A minibinder against a Streptomyces dithiol-disulfide isomerase

The starting design was a helical minibinder of 93 residues, set against a dithiol-disulfide isomerase from Streptomyces mainly through its first and fourth helices. All structures and outcomes described here are predictions from models, and none was checked by experiment.

Target sequence: MRRPRRRVEIVADLVCVHGYLGFTRFLRAARRYRDGGGEVVTVFRPYQLRPDASAAGEPLFEEHKRDRGEAFARAVAADTSIGAADGLELNFGRAVFTNTFDAHLLLSRASAQGKGERMAERLFRAYFTDGLHIADAETLRRLAGEVGVAMGDPGDPGALGDERGRERLRAELDRVRRLGLPSVPAFRFEDGPVLVGEDAASEERFHAALEG

Starting design: SARRRRLARLLLQAARDFAYMRIGGGPFDRLLQEALAENGGEDDFDLDDYLEKVRRRVRSRRSIEAFLRFLAGYFPDDPEVQAAVERGLRRVR

Folding the sequences together gives this model.
Amino acid sequence: MRRPRRRVEIVADLVCVHGYLGFTRFLRAARRYRDGGGEVVTVFRPYQLRPDASAAGEPLFEEHKRDRGEAFARAVAADTSIGAADGLELNFGRAVFTNTFDAHLLLSRASAQGKGERMAERLFRAYFTDGLHIADAETLRRLAGEVGVAMGDPGDPGALGDERGRERLRAELDRVRRLGLPSVPAFRFEDGPVLVGEDAASEERFHAALEG
Amino acid sequence: SARRRRLARLLLQAARDFAYMRIGGGPFDRLLQEALAENGGEDDFDLDDYLEKVRRRVRSRRSIEAFLRFLAGYFPDDPEVQAAVERGLRRVR
Repeated sequence: MRRPRRRVEIVADLVCVHGYLGFTRFLRAARRYRDGGGEVVTVFRPYQLRPDASAAGEPLFEEHKRDRGEAFARAVAADTSIGAADGLELNFGRAVFTNTFDAHLLLSRASAQGKGERMAERLFRAYFTDGLHIADAETLRRLAGEVGVAMGDPGDPGALGDERGRERLRAELDRVRRLGLPSVPAFRFEDGPVLVGEDAASEERFHAALEG
Repeated sequence: SARRRRLARLLLQAARDFAYMRIGGGPFDRLLQEALAENGGEDDFDLDDYLEKVRRRVRSRRSIEAFLRFLAGYFPDDPEVQAAVERGLRRVR
């Protein structure tokens, strides 16, 4: 019997650790479903935890210290356990915190080319593991090239989206904010549940939702 | 004592911060609030009693270990916390 095609909207920010962990576990469940003959279509919808953050970049340690205090910043920077069960190396001590608008532009462009999952994984890893500045135009162009996402000529405003593309992203960010989601990441199954919180951190919950 | 009250307040913040960073971290904050309520608040707080409540009530040993290591990083210069973390880690392993 043929398994149904599933459409899942993923609402996440690229500097959200819960987003990376949830996405990773979701992709495992999706792979399992696909291996069983099912089809999963992912749709990325943008969310910014810090829409007013500077695009200049700063050590995440300094942002954490400013936001929640030095004890917090030290505890997070020393934590090697988050992501370990998923085979991920999260290098909080090397992360460069920054505005994520342009990274979401790239993800949107990649999604339109059928490369959203690979681009999302690469952007998450760039931020959390590689310590790369994901608002830096040259970095984003390099990452797009690694995934095979067409960007246009280097240095053009169109390489990170023309003004129309930027305006569409602003409108979509506003629409997502107005959804009133209880938390992010959120995994919205078209004919199924909306998984948030602990459910959005569970490979088994993702599997159950895919199976319907 | 004043020291116990200060530790209790800092641990509340640490548990909230842990829950902020980690899905599934909420029980540590809730159990801390229960422990504080049981004996009339911060003046009677005992870290080992709280961590024993955590051991009994939180099913995930991996989560308990992660929380204890987070506390060690949060309080690097507090020998009482470091000793309690060490004791807790031995009981999880």

On binder helix 1, D17 formed a salt bridge with target R68 and lay against F72. Binder Y20 rested on the same target residues and made a backbone hydrogen bond to H18. Binder M21 sat among the target's hydrophobic F72, V76 and F92, while binder R22 reached target D79, S81 and I82. In the following loop, binder I23 touched target H18, G197, E198 and A201. From binder helix 4, R62 met target A85, F70 met A75, and Y74 covered A71, F72 and A75. This sequence was the initial working design, the reference against which a mutant was judged.

The mutant D17→Y scored below the working design and was dropped. The binder's aspartate had paired with target R68 beside F72, whereas the tyrosine version could not be placed on the target with confidence. A bulky, neutral ring cannot form that salt bridge, which may account for the loss.

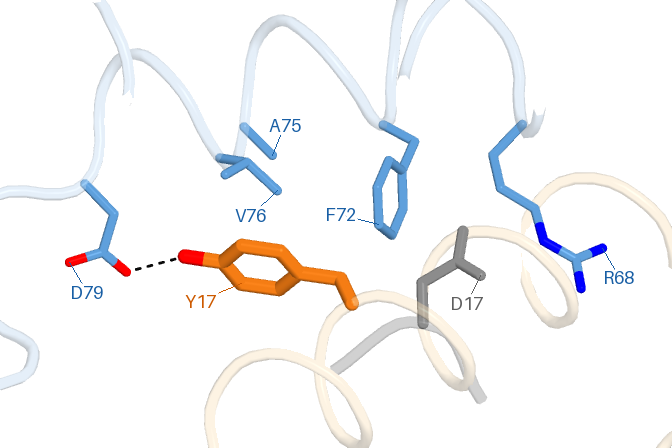
D17→Y near target R68, F72, A75, V76 and D79, with the old side chain in gray, the new one in orange and target residues in blue. Here and below, any dashes link polar atoms that lie close in one sampled model; the text goes by what most predictions agree on, which may be fewer bonds.

With R22→V, computed binding stayed about level, and arginine was retained. Valine gave up the salt bridge to target D79 and the hydrogen bond to S81 but still lay against I82. This suggests that a compact nonpolar contact could stand in for the arginine's polar ones in this design.

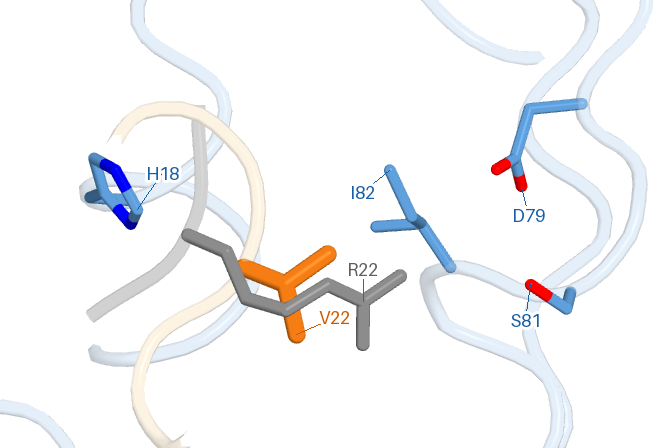
R22→V with target H18, D79, S81 and I82.

G24→A sent computed binding far up, and this mutant became the working design. The glycine, in the loop after binder helix 1, had no lasting contact with the target, and alanine only grazed E198. Nearby, binder Y20 now packed against target H18, and binder I23 traded target E198 for L21. The methyl group's own contact seems too small to explain the gain. Since alanine allows fewer backbone shapes than glycine, it may have steadied the loop and seated its neighbors better.

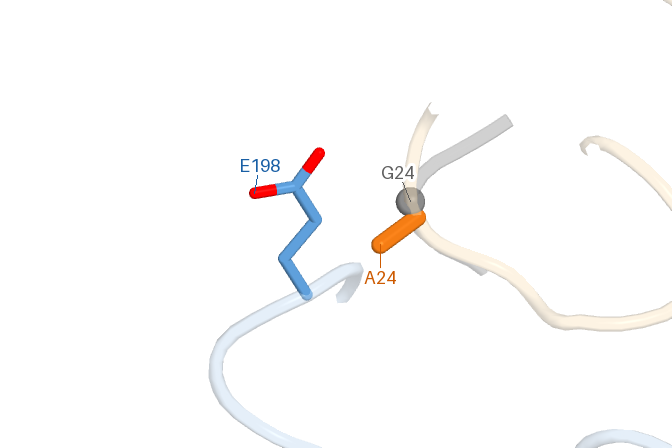
G24→A beside target E198.

Y20→E scored far below the working design and was not kept. Glutamate preserved the backbone hydrogen bond to target H18 and formed a salt bridge with R68, but the ring's packing against H18, R68 and F72 was gone. Binder I23 also shifted from target L21 and A201 toward G197. At this stage, the new charge pair apparently could not make up for the lost packing.

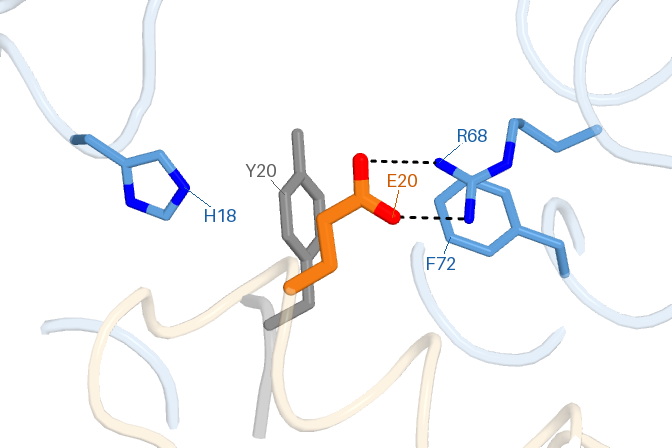
Y20→E among target H18, R68 and F72.

Computed binding went down sharply with D17→L, so aspartate stayed. No reliable bound arrangement emerged to replace the old contacts with target R68 and F72. Leucine is much closer to aspartate in size than tyrosine is, so the likelier shared problem was the missing negative charge opposite R68.

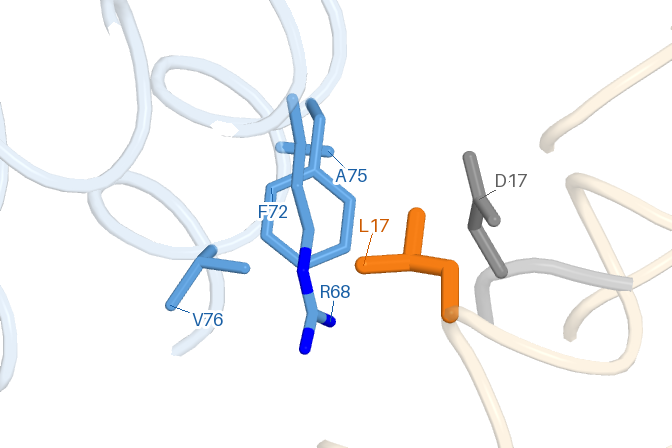
D17→L near target R68, F72, A75 and V76.

The mutant Y20→Q fell far below the working design and was set aside. Its position on the target was uncertain, so no new contacts could be read. Glutamine has neither the flat ring that had rested on target H18, R68 and F72 nor a charge to pair with R68, and this design presumably depended on that ring.

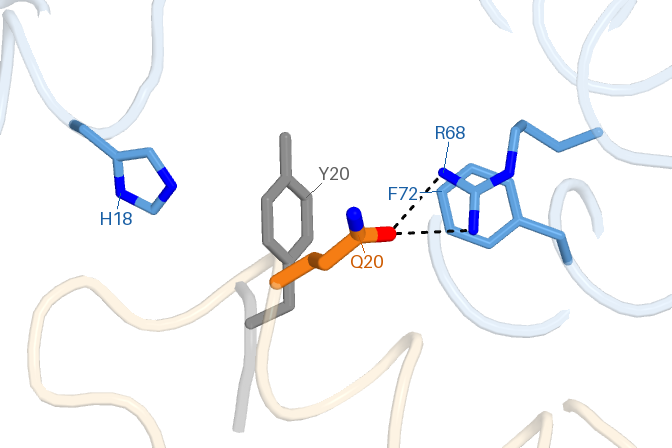
Y20→Q with target H18, R68 and F72.

For M21→N, computed binding went down steeply, and methionine was kept. In the working design it lay among target F72, V76, I82 and F92, while the asparagine mutant had no dependable placement. A short polar amide would probably underfill this greasy pocket and find few hydrogen-bond partners there.

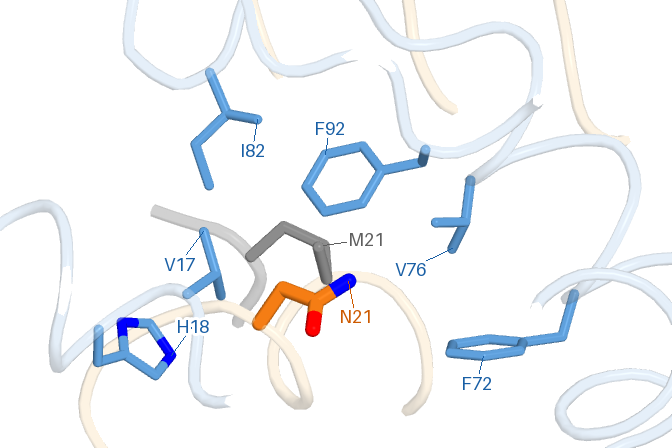
M21→N amid target V17, H18, F72, V76, I82 and F92.

R22→S scored far below the working design and was discarded. The arginine had engaged target D79, S81 and I82, and with serine the complex was not modelled convincingly. Valine had also lacked the charge, so the difference may be that serine offers too little nonpolar surface to I82. That reading is tentative, because valine was tried before A24 was present.

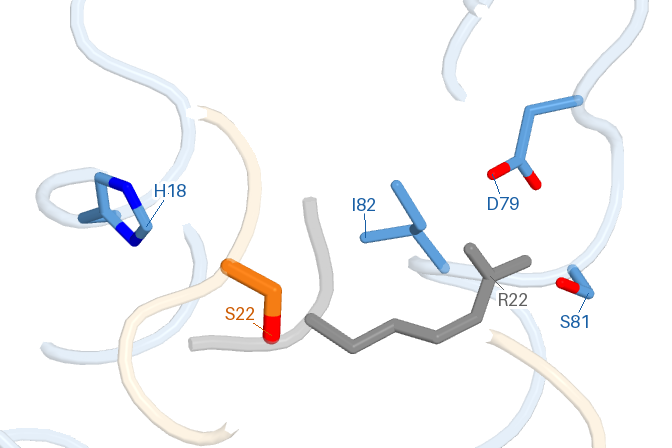
R22→S with target H18, D79, S81 and I82.

With F70→W, computed binding went up, and the edit joined A24 in the working design. Phenylalanine on binder helix 4 had touched only target A75, whereas tryptophan spread across F72, A75, V76 and D79. The larger ring system likely helped by covering more of the target helix, next to the patch occupied by binder M21.

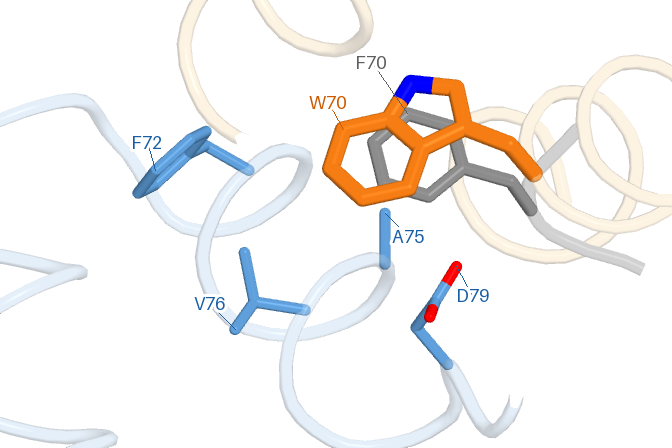
F70→W against target F72, A75, V76 and D79.

G73→A scored above the working design and was carried forward too. The glycine on binder helix 4 had only brushed target R74 and A75. Alanine packed against A75 and made a backbone hydrogen bond to R74, and the binder's Y74 gained a backbone hydrogen bond to that arginine as well. Alanine favors a helix more than glycine does, so it may have firmed up this turn while filling a small gap.

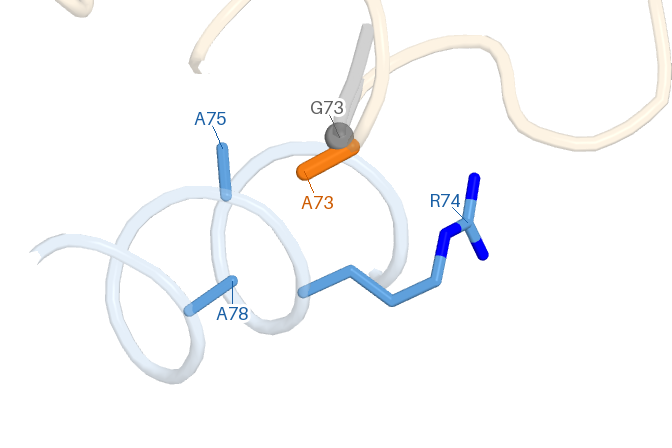
G73→A near target R74, A75 and A78.

Y20→E, now made with W70 and A73 in place, left computed binding about unchanged, and tyrosine was retained. As before, glutamate kept the backbone hydrogen bond to target H18 and exchanged the ring's packing for a salt bridge with R68. This time binder I23 held its contacts. The improved helix 4 may have made the design less reliant on the ring, although the effects of W70 and A73 cannot be separated here.

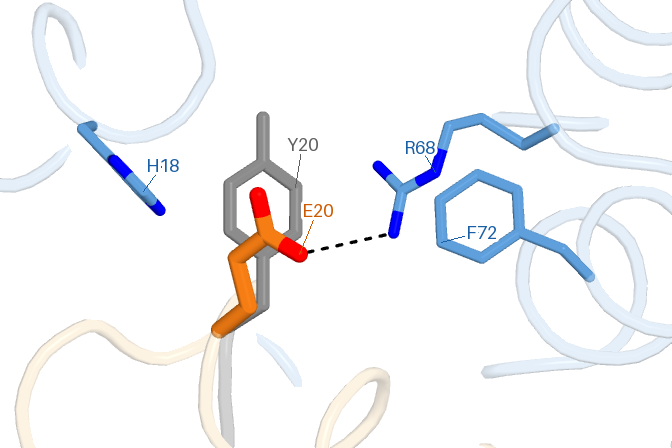
Y20→E in the design carrying W70 and A73, with target H18, R68 and F72.

P27→V scored about even with the working design and was not adopted. Neither residue at this position in binder helix 2 made a persistent contact with the target. Binder A24 lost its touch on target E198 without evident cost, which fits the idea that this contact was not the main benefit of A24.

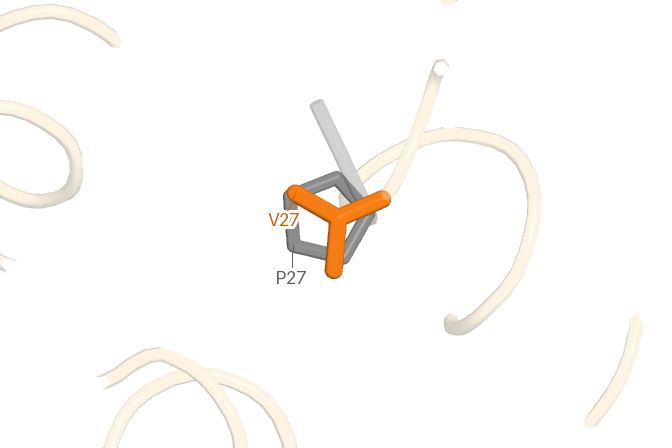
P27→V, with no target residue near enough to be drawn.

Computed binding held roughly steady with I23→T, and isoleucine stayed. In the binder's loop, threonine still met target H18 and A201 but no longer reached L21. Both side chains branch at the beta carbon, and that shared shape may have been enough despite the added hydroxyl.

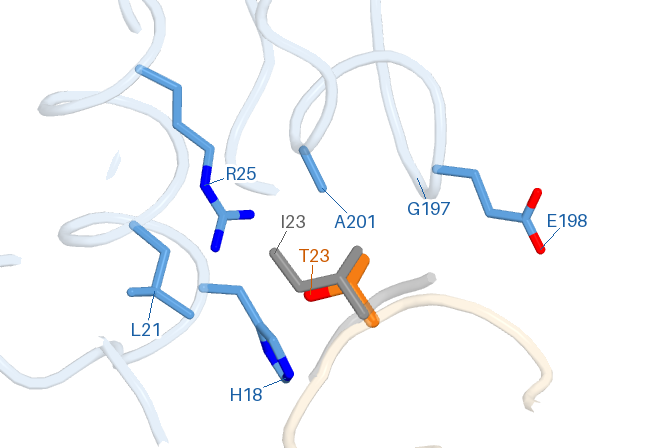
I23→T with target H18, L21, R25, G197, E198 and A201.

The mutant L32→A scored on a par with the working design, which kept its leucine. This position in binder helix 2 had no regular contact with the target before or after the edit, so shortening the side chain took nothing from the interface.

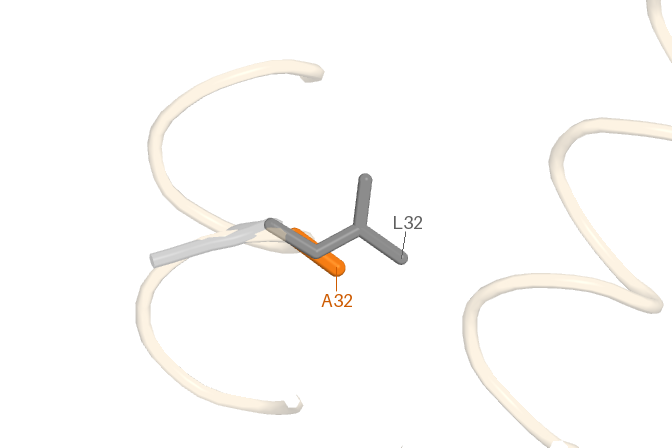
L32→A, with no target residue within drawing range.

I23→V made no clear difference to computed binding and was not taken up. Like threonine, valine preserved the contacts with target H18 and A201 and lost the one with L21. Together these variants suggest that reaching L21 was dispensable in this design.

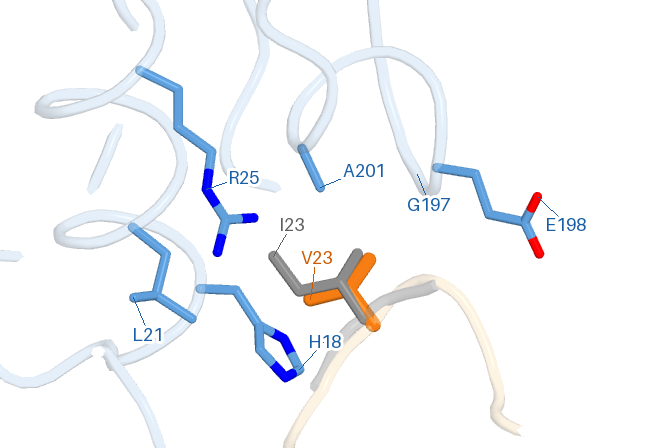
I23→V with target H18, L21, R25, G197, E198 and A201.

The best design overall carried G24→A + F70→W + G73→A. It scored far above the start, and its interface was predicted with confidence. The original helix 1 side chains remained, while W70 lay on target A75, V76 and D79, and binder A73, Y74 and P76 gathered around target R74.

Final design: SARRRRLARLLLQAARDFAYMRIAGGPFDRLLQEALAENGGEDDFDLDDYLEKVRRRVRSRRSIEAFLRWLAAYFPDDPEVQAAVERGLRRVR

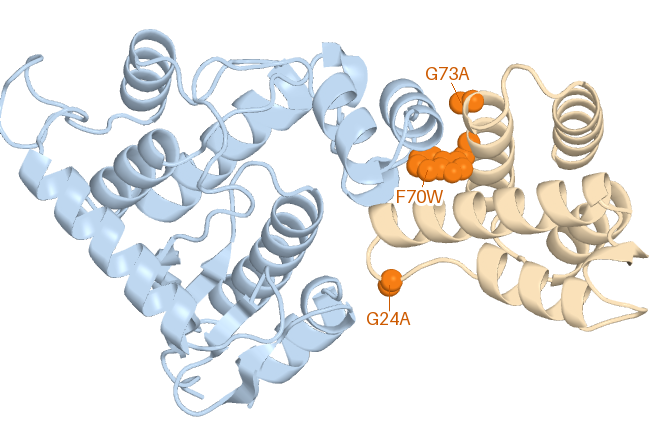
The whole final complex, with the target in pale blue, the binder in pale orange and side chains that differ from the start as orange spheres.

For this target, the predictions favor a binder that covers the hydrophobic surface around F72, A75 and V76 and supplies charged partners at its edges. On binder helix 1, that means aspartate at 17 opposite target R68 and a long nonpolar side chain such as methionine at 21. Tyrosine is the safer choice at 20, where glutamate was tolerated only after helix 4 had changed. Position 22 appears to need a side chain that reaches target I82, such as arginine or possibly valine. In the loop, position 23 accepts isoleucine, valine or threonine, and alanine is strongly preferred to glycine at 24. On helix 4, the predictions favor tryptophan at 70 and alanine at 73, beside the untested Y74, while the edits at 27 and 32 mattered little. They argue against uncharged replacements at 17, glutamine at 20, short polar side chains at 21 or 22, and glycine at 24 or 73.